User: The target is antibiotic biosynthesis monooxygenase from an unclassified Variovorax.

Target sequence: MKKVLRAWTFWIRSHLKEECGAYLDQFVLPELRRQPGNLRAAPLFRDLTDGTTQVVVASIWESMEHIRAYDGGSSAGPTLDPAIRAKILDRDTMVRHYVLDSIDDPALAMLAADELNAGSTGSTNA

Starting antibody Fv, numbered sequentially along each chain: VH: QVQLVQSGAEVKKPGASVKVSCKASGYTRTRGLLHWVRQAPGQGLEWMGRILPRSGETKYAPRLQDRVTMTRDTSTSTVYMELSSLRSEDTAVYYCASLIFGLIYWGQGTTVTVSS VL: DVVMTQSPLSLPVTLGQPASISCKSSQSLDDDDDYNDLNWFQQRPGQSPRRLIYQVSYRDPGVPDRFSGSGSGTDFTLKISRVEAEDVGVYYCLQELPDYLLFGQGTRLEIK

Reply: All structures and effects here come from computed predictions, not measurements.

User: Heavy-chain Leu99 packs against target Glu19, and heavy-chain Phe101 sits among target Phe10, Ile12, Leu16, Tyr23, Ile84 and Ile88. Light-chain Pro98 touches target His15. Tighter or looser after heavy-chain Leu99Tyr and Phe101Arg with light-chain Pro98His?

Reply: Much looser, by prediction, with no reliable pose. A charge in that hydrophobic pocket is a plausible cause, though the edits aren't separated.

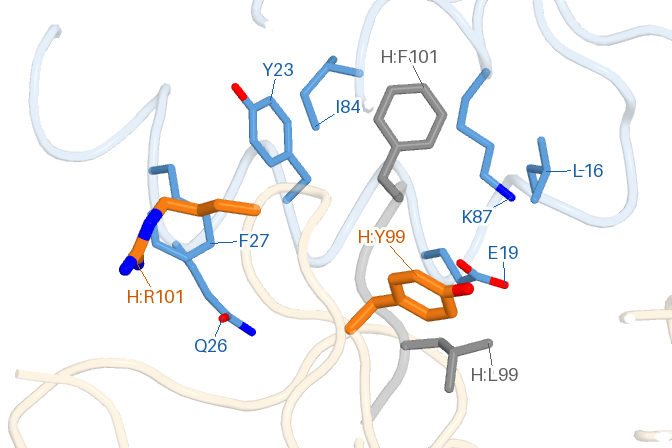
Heavy-chain Phe101Arg and Leu99Tyr overlaid on the earlier pose near target Glu19, Tyr23 and Ile84, with old side chains gray, new ones orange and target residues blue. Each close-up shows one of several predicted models, with close polar atoms joined by dashes; a bond that most other predictions lack is treated as absent in the text.

User: Heavy-chain Leu52 rests on target Glu18, and light-chain Gln55 hydrogen-bonds to target Ala86's backbone. Estimate the effect of Leu52Arg with Gln55Val.

Reply: It likely impairs binding severely, and no dependable pose emerges. Valine's side chain cannot make that hydrogen bond, which may contribute.

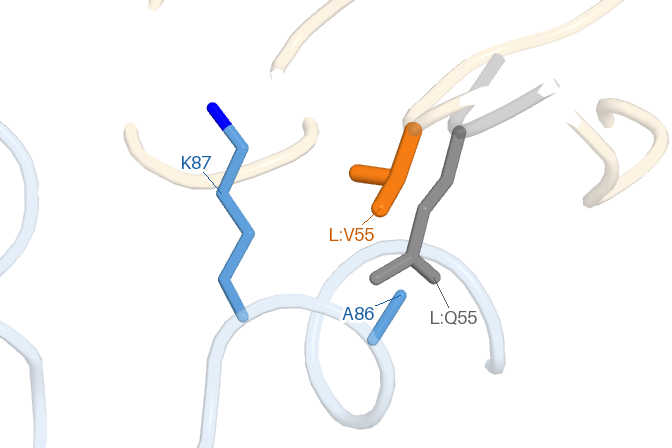
Light-chain Gln55Val beside target Ala86 and Lys87.

User: In the heavy chain, Gly32 bonds backbone to backbone with target Glu18, which Arg54 salt-bridges. Phe101 fills the pocket, and Leu103 covers target Tyr23, Phe27 and Ile84. True or false: Gly32Asn, Arg54Asn, Phe101Val and Leu103Ser together would outperform the reference.

Reply: False, the candidate is predicted to do far worse, with uncertain placement. Losing hydrophobic bulk and a charge pair probably costs too much.

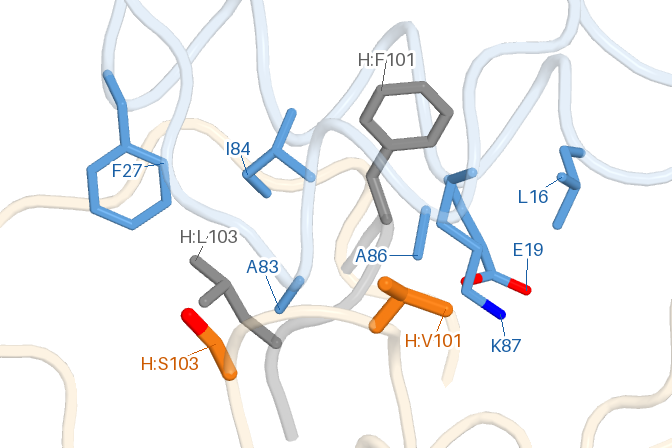
Heavy-chain Phe101Val and Leu103Ser overlaid on the earlier pose near target Leu16, Phe27 and Ile84.

User: Heavy-chain Ile100 packs against target Ala22 and Tyr23, and light-chain Asp31 pairs with target Arg13. How does Ile100Arg with Asp31Arg stack up?

Reply: Far behind in the prediction, without a trustworthy pose. One arginine may disrupt nonpolar packing, while the other may repel target Arg13.

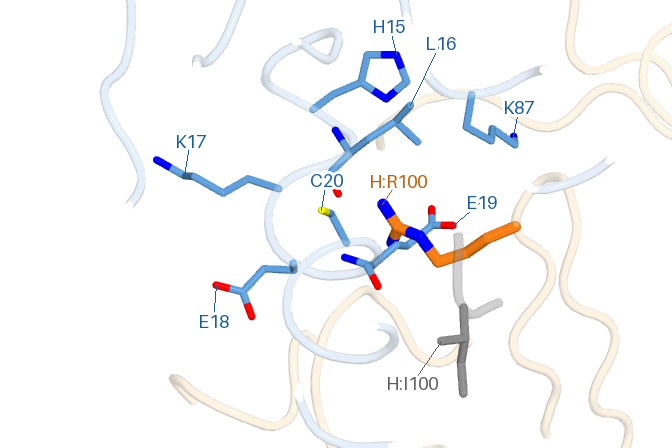
Heavy-chain Ile100Arg overlaid on the earlier pose near target Glu18, Glu19 and Cys20.

User: Heavy-chain Tyr27 touches target Gln26, Gly32 bonds to target Glu18, and Gly102 grazes target Glu19, Ala83 and Lys87. Light-chain Asp37 pairs with that lysine. Tell me what heavy-chain Tyr27His, Gly32Arg and Gly102Ser with light-chain Asp37Ile do to affinity.

Reply: They sharply lower predicted affinity, leaving the pose unresolved. Isoleucine cannot form the salt bridge, and the glycine sites may lack room for side chains.

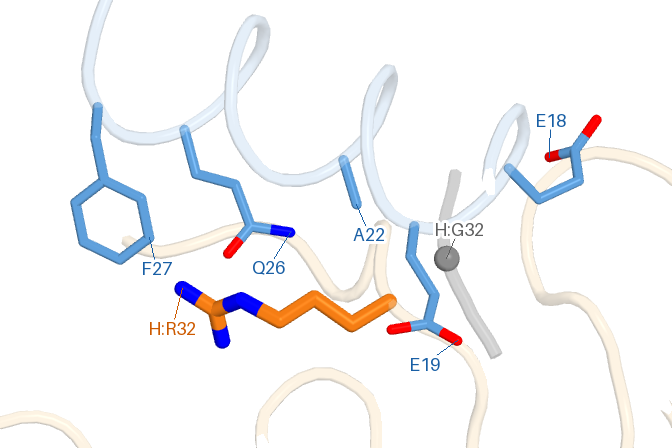
Heavy-chain Gly32Arg overlaid on the earlier pose near target Glu18, Glu19 and Ala22.

User: Heavy-chain Arg54 pairs with target Glu18, while light-chain Tyr35 brushes target Arg13, Ala86 and Lys87. Tighter or looser after Arg54Trp with Tyr35Asp?

Reply: Far looser, as modelled, with no convincing pose. Tryptophan gives up the charge pairing, a possible explanation.

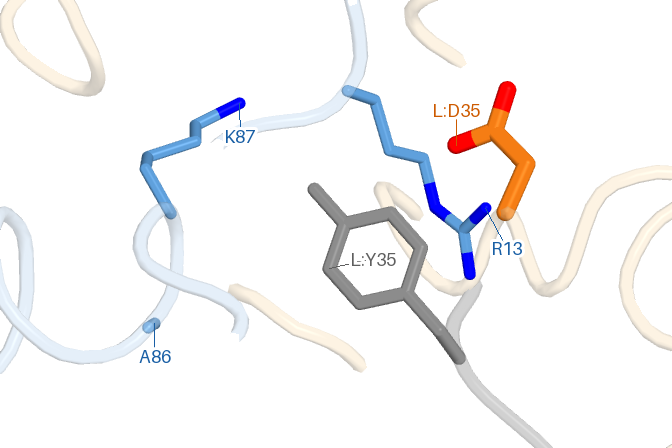
Light-chain Tyr35Asp overlaid on the earlier pose near target Arg13, Ala86 and Lys87.

User: Heavy-chain Tyr27, Leu33 and Ile100 pack against target Gln26, Glu19 and the Ala22–Tyr23 pair, respectively. Estimate the effect of Tyr27Ile, Leu33Asn and Ile100Trp.

Reply: They likely impair binding heavily, and the pose is unreliable. Tryptophan may crowd the target helix, while asparagine offers less nonpolar surface.

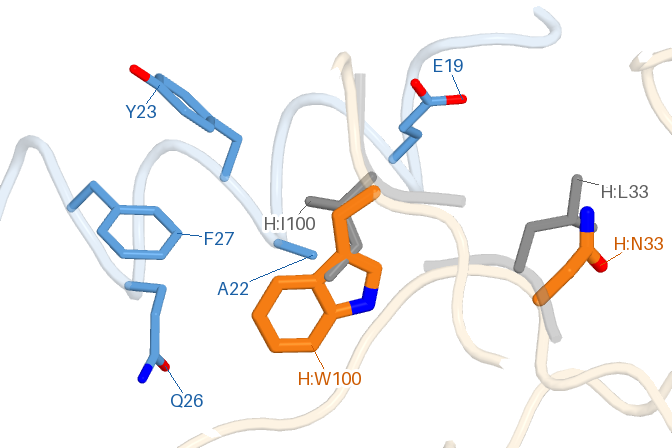
Heavy-chain Ile100Trp and Leu33Asn near target Glu19, Ala22 and Tyr23.

User: Heavy-chain Arg29 has no stable target contact, and light-chain Asp37 salt-bridges target Lys87. True or false: Arg29Ser with Asp37Glu would outperform the reference.

Reply: True, by a large predicted margin, so this becomes the reference. Heavy-chain Ser29 hydrogen-bonds to target Asp25, its neighbor Thr28 gains a backbone bond to target Gln26, and light-chain Glu37 keeps the salt bridge. Serine may let CDR-H1 settle against the helix, though either edit could contribute.

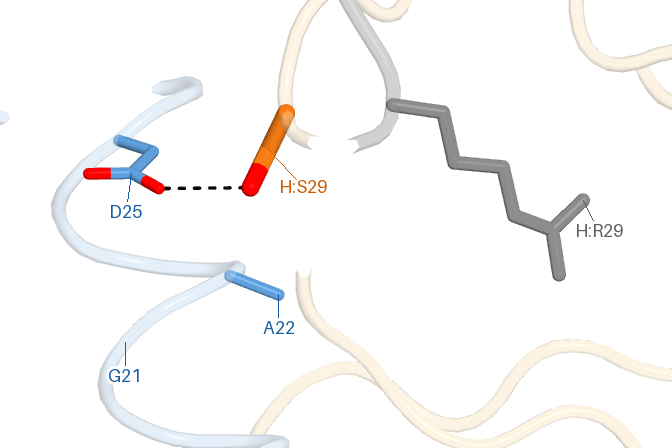
Heavy-chain Arg29Ser near target Gly21, Ala22 and Asp25.

User: Heavy-chain Leu33 packs against target Glu19, which Leu99 now only grazes. Light-chain Tyr35 rests on target Arg13. How does heavy-chain Leu33Val and Leu99Phe with light-chain Tyr35Asp compare?

Reply: Ahead in the prediction, and all three edits carry forward. The heavy-chain contacts persist and light-chain Asp35 has no stable partner, so contacts don't explain the gain. Tolerance of Tyr35Asp here suggests that heavy-chain Arg54Trp caused the earlier drop, although the background differs.

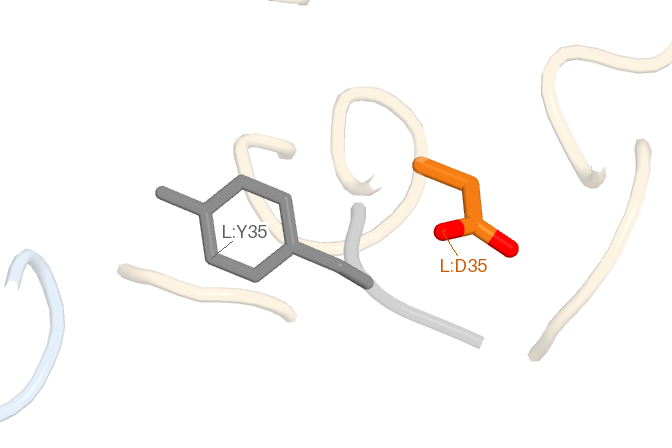
Light-chain Tyr35Asp, with the old binder overlaid on the new pose and no target residue near enough to draw.

User: Heavy-chain Gly32 still bonds to target Glu18, and Ile100 packs against target Ala22 and Tyr23. Tell me what Gly32Asn with Ile100Tyr does to affinity.

Reply: It greatly lowers computed affinity, with no credible pose. Every candidate changing either position has fared badly, which suggests limited room, though neither is changed alone.

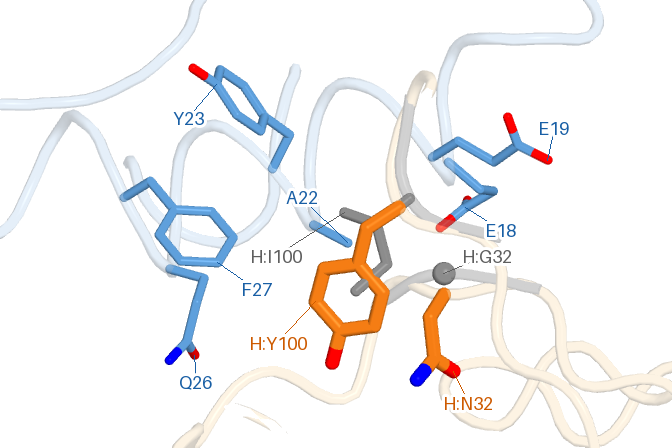
Heavy-chain Ile100Tyr and Gly32Asn near target Glu18, Ala22 and Tyr23.

User: Heavy-chain Tyr27 packs against target Gln26, Thr30 has no lasting contact, and Phe101 occupies the pocket. Tighter or looser after Tyr27Ile, Thr30Met and Phe101Trp?

Reply: Much looser, the prediction says. Heavy-chain Ile27 only skims target Gln26, and Met30 finds no partner. Trp101 stays in the pocket but loses target Leu16, while heavy-chain Leu103 loses target Ile84. The larger ring may disturb the fit.

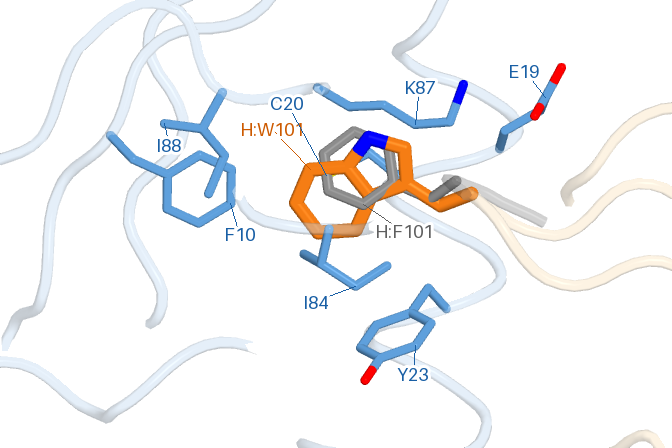
Heavy-chain Phe101Trp among target Phe10, Tyr23, Ile84 and Ile88.

User: Heavy-chain Gly26 makes a backbone bond to target Gln26, Leu52 touches target Glu18, and Tyr105 grazes target Phe27. Light-chain Asp33 pairs with target Arg13. Estimate the effect of heavy-chain Gly26Ser, Leu52Phe and Tyr105His with light-chain Asp33Asn.

Reply: They likely impair binding. Heavy-chain Phe52 keeps its packing, but Ser26 and His105 lose contact, and Val2 and Thr28 lose packing and a backbone bond, respectively, with target Gln26. Neutral light-chain Asn33 drops the salt bridge. Those losses probably add up.

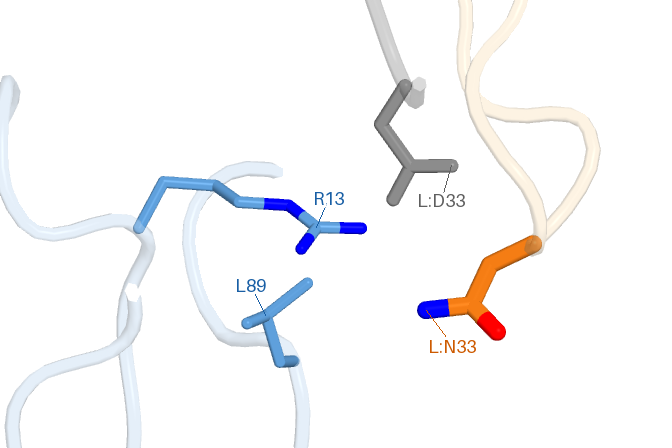
Light-chain Asp33Asn near target Arg13 and Leu89, with the old binder overlaid on the new pose.

User: Heavy-chain Leu103 covers target Tyr23, Phe27 and Ile84. Light-chain Tyr54 packs along target Pro82, Ala83 and Ala86, bonding to Ala83's backbone. Light-chain Glu96 pairs with target Lys87, close to target Glu19. True or false: Leu103Glu, Tyr54Trp and Glu96Asp would outperform the reference.

Reply: False, they are expected to do far worse. Heavy-chain Glu103 merely brushes target Phe27, and Phe101 loses target Ile88. In the light chain, Trp54 loses the hydrogen bond, both it and Gln55 lose target Ala86, and Asp96 loses the salt bridge while staying near a like charge. Glutamate probably suits the hydrophobic patch poorly, and aspartate may be too short.

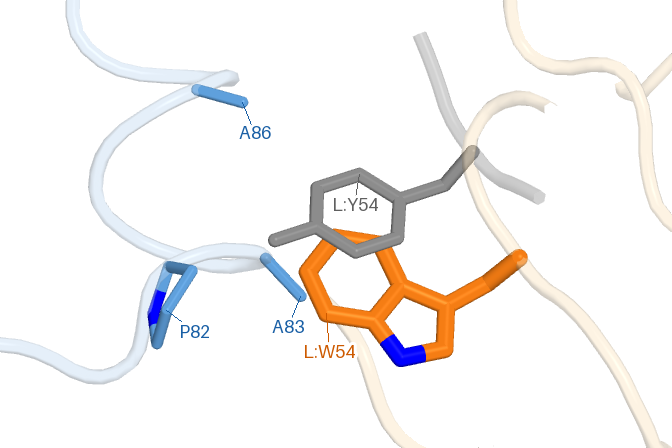
Light-chain Tyr54Trp beside target Pro82, Ala83 and Ala86.

User: Heavy-chain Phe101 fills the pocket, and light-chain Pro98 rests on target His15. How does Phe101Arg with Pro98Leu stack up?

Reply: Far behind, as computed, with no secure pose. Burying a charge is again suspect, but both candidates with Phe101Arg also replace the proline.

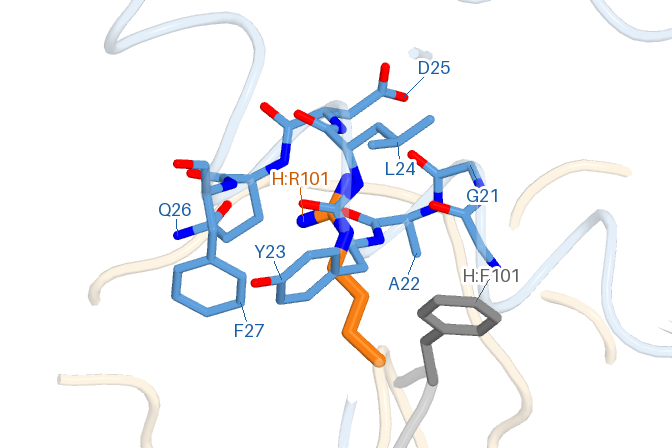
Heavy-chain Phe101Arg overlaid on the earlier pose near target Cys20, Tyr23 and Phe27.

User: Heavy-chain Thr28 hydrogen-bonds to target Gln26 through backbone and side chain. Light-chain Val56, Tyr58 and Leu97 have no stable target contacts. Tell me what heavy-chain Thr28Tyr with light-chain Val56Thr, Tyr58Asn and Leu97Gly does to affinity.

Reply: It raises predicted affinity, so these edits are kept. Heavy-chain Tyr28 retains the backbone bond and packs against target Gln26. The edited light-chain residues remain out of contact, but light-chain Asp35 now touches target His15. The added packing may outweigh heavy-chain Gly32 losing its bond to target Glu18.

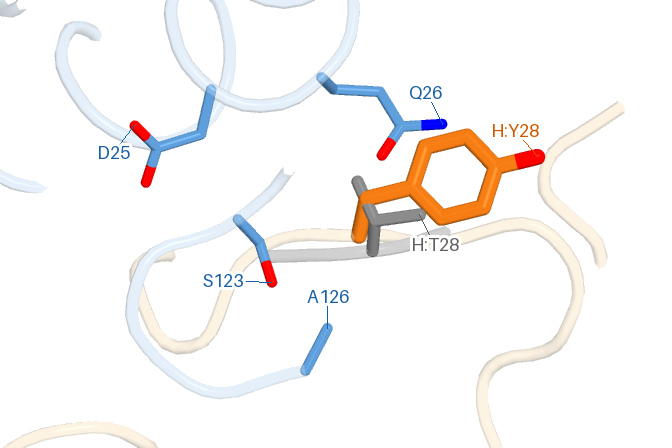
Heavy-chain Thr28Tyr near target Asp25 and Gln26.

User: Which design is best overall, and what does this target want?

Reply: That last candidate, predicted to be far better than the start, with a confidently modelled interface: VH: QVQLVQSGAEVKKPGASVKVSCKASGYYSTRGVLHWVRQAPGQGLEWMGRILPRSGETKYAPRLQDRVTMTRDTSTSTVYMELSSLRSEDTAVYYCASFIFGLIYWGQGTTVTVSS VL: DVVMTQSPLSLPVTLGQPASISCKSSQSLDDDDDDNELNWFQQRPGQSPRRLIYQTSNRDPGVPDRFSGSGSGTDFTLKISRVEAEDVGVYYCLQEGPDYLLFGQGTRLEIK

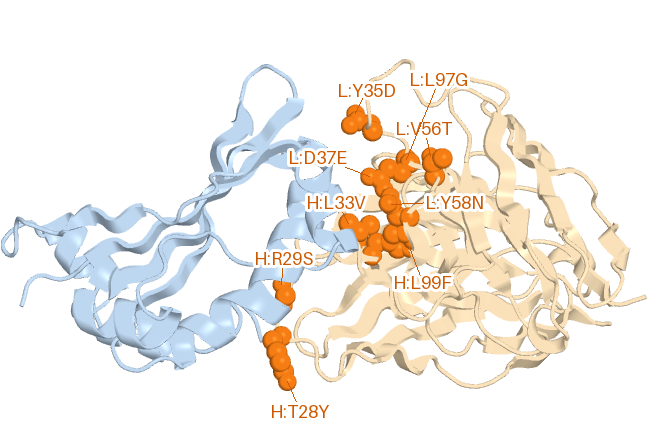
The final complex, with the target pale blue, the binder pale orange and side chains that differ from the start as orange spheres.

The predictions favor a hydrophobic CDR-H3: heavy-chain Phe101 in the pocket of target Ile12, Leu16, Tyr23, Ile84 and Ile88, flanked by Ile100 and Leu103. Along the target helix, they favor heavy-chain Gly26, Tyr27 and Tyr28 at target Gln26, and a small polar Ser29 at target Asp25.

Complementary charges surround this core. Heavy-chain Arg31 and Arg54 meet target Asp25 and Glu18, light-chain Glu37 and Glu96 meet target Lys87, and light-chain Asp35 meets target Arg13. Light-chain Tyr54 and Gln55 hydrogen-bond to the target backbone at Ala83 and Ala86.

The predictions disfavor charging or resizing the hydrophobic core, replacing heavy-chain Gly32, and removing salt bridges or hydrogen bonds at the rim. Because every candidate combines edits, each single-position preference remains an inference.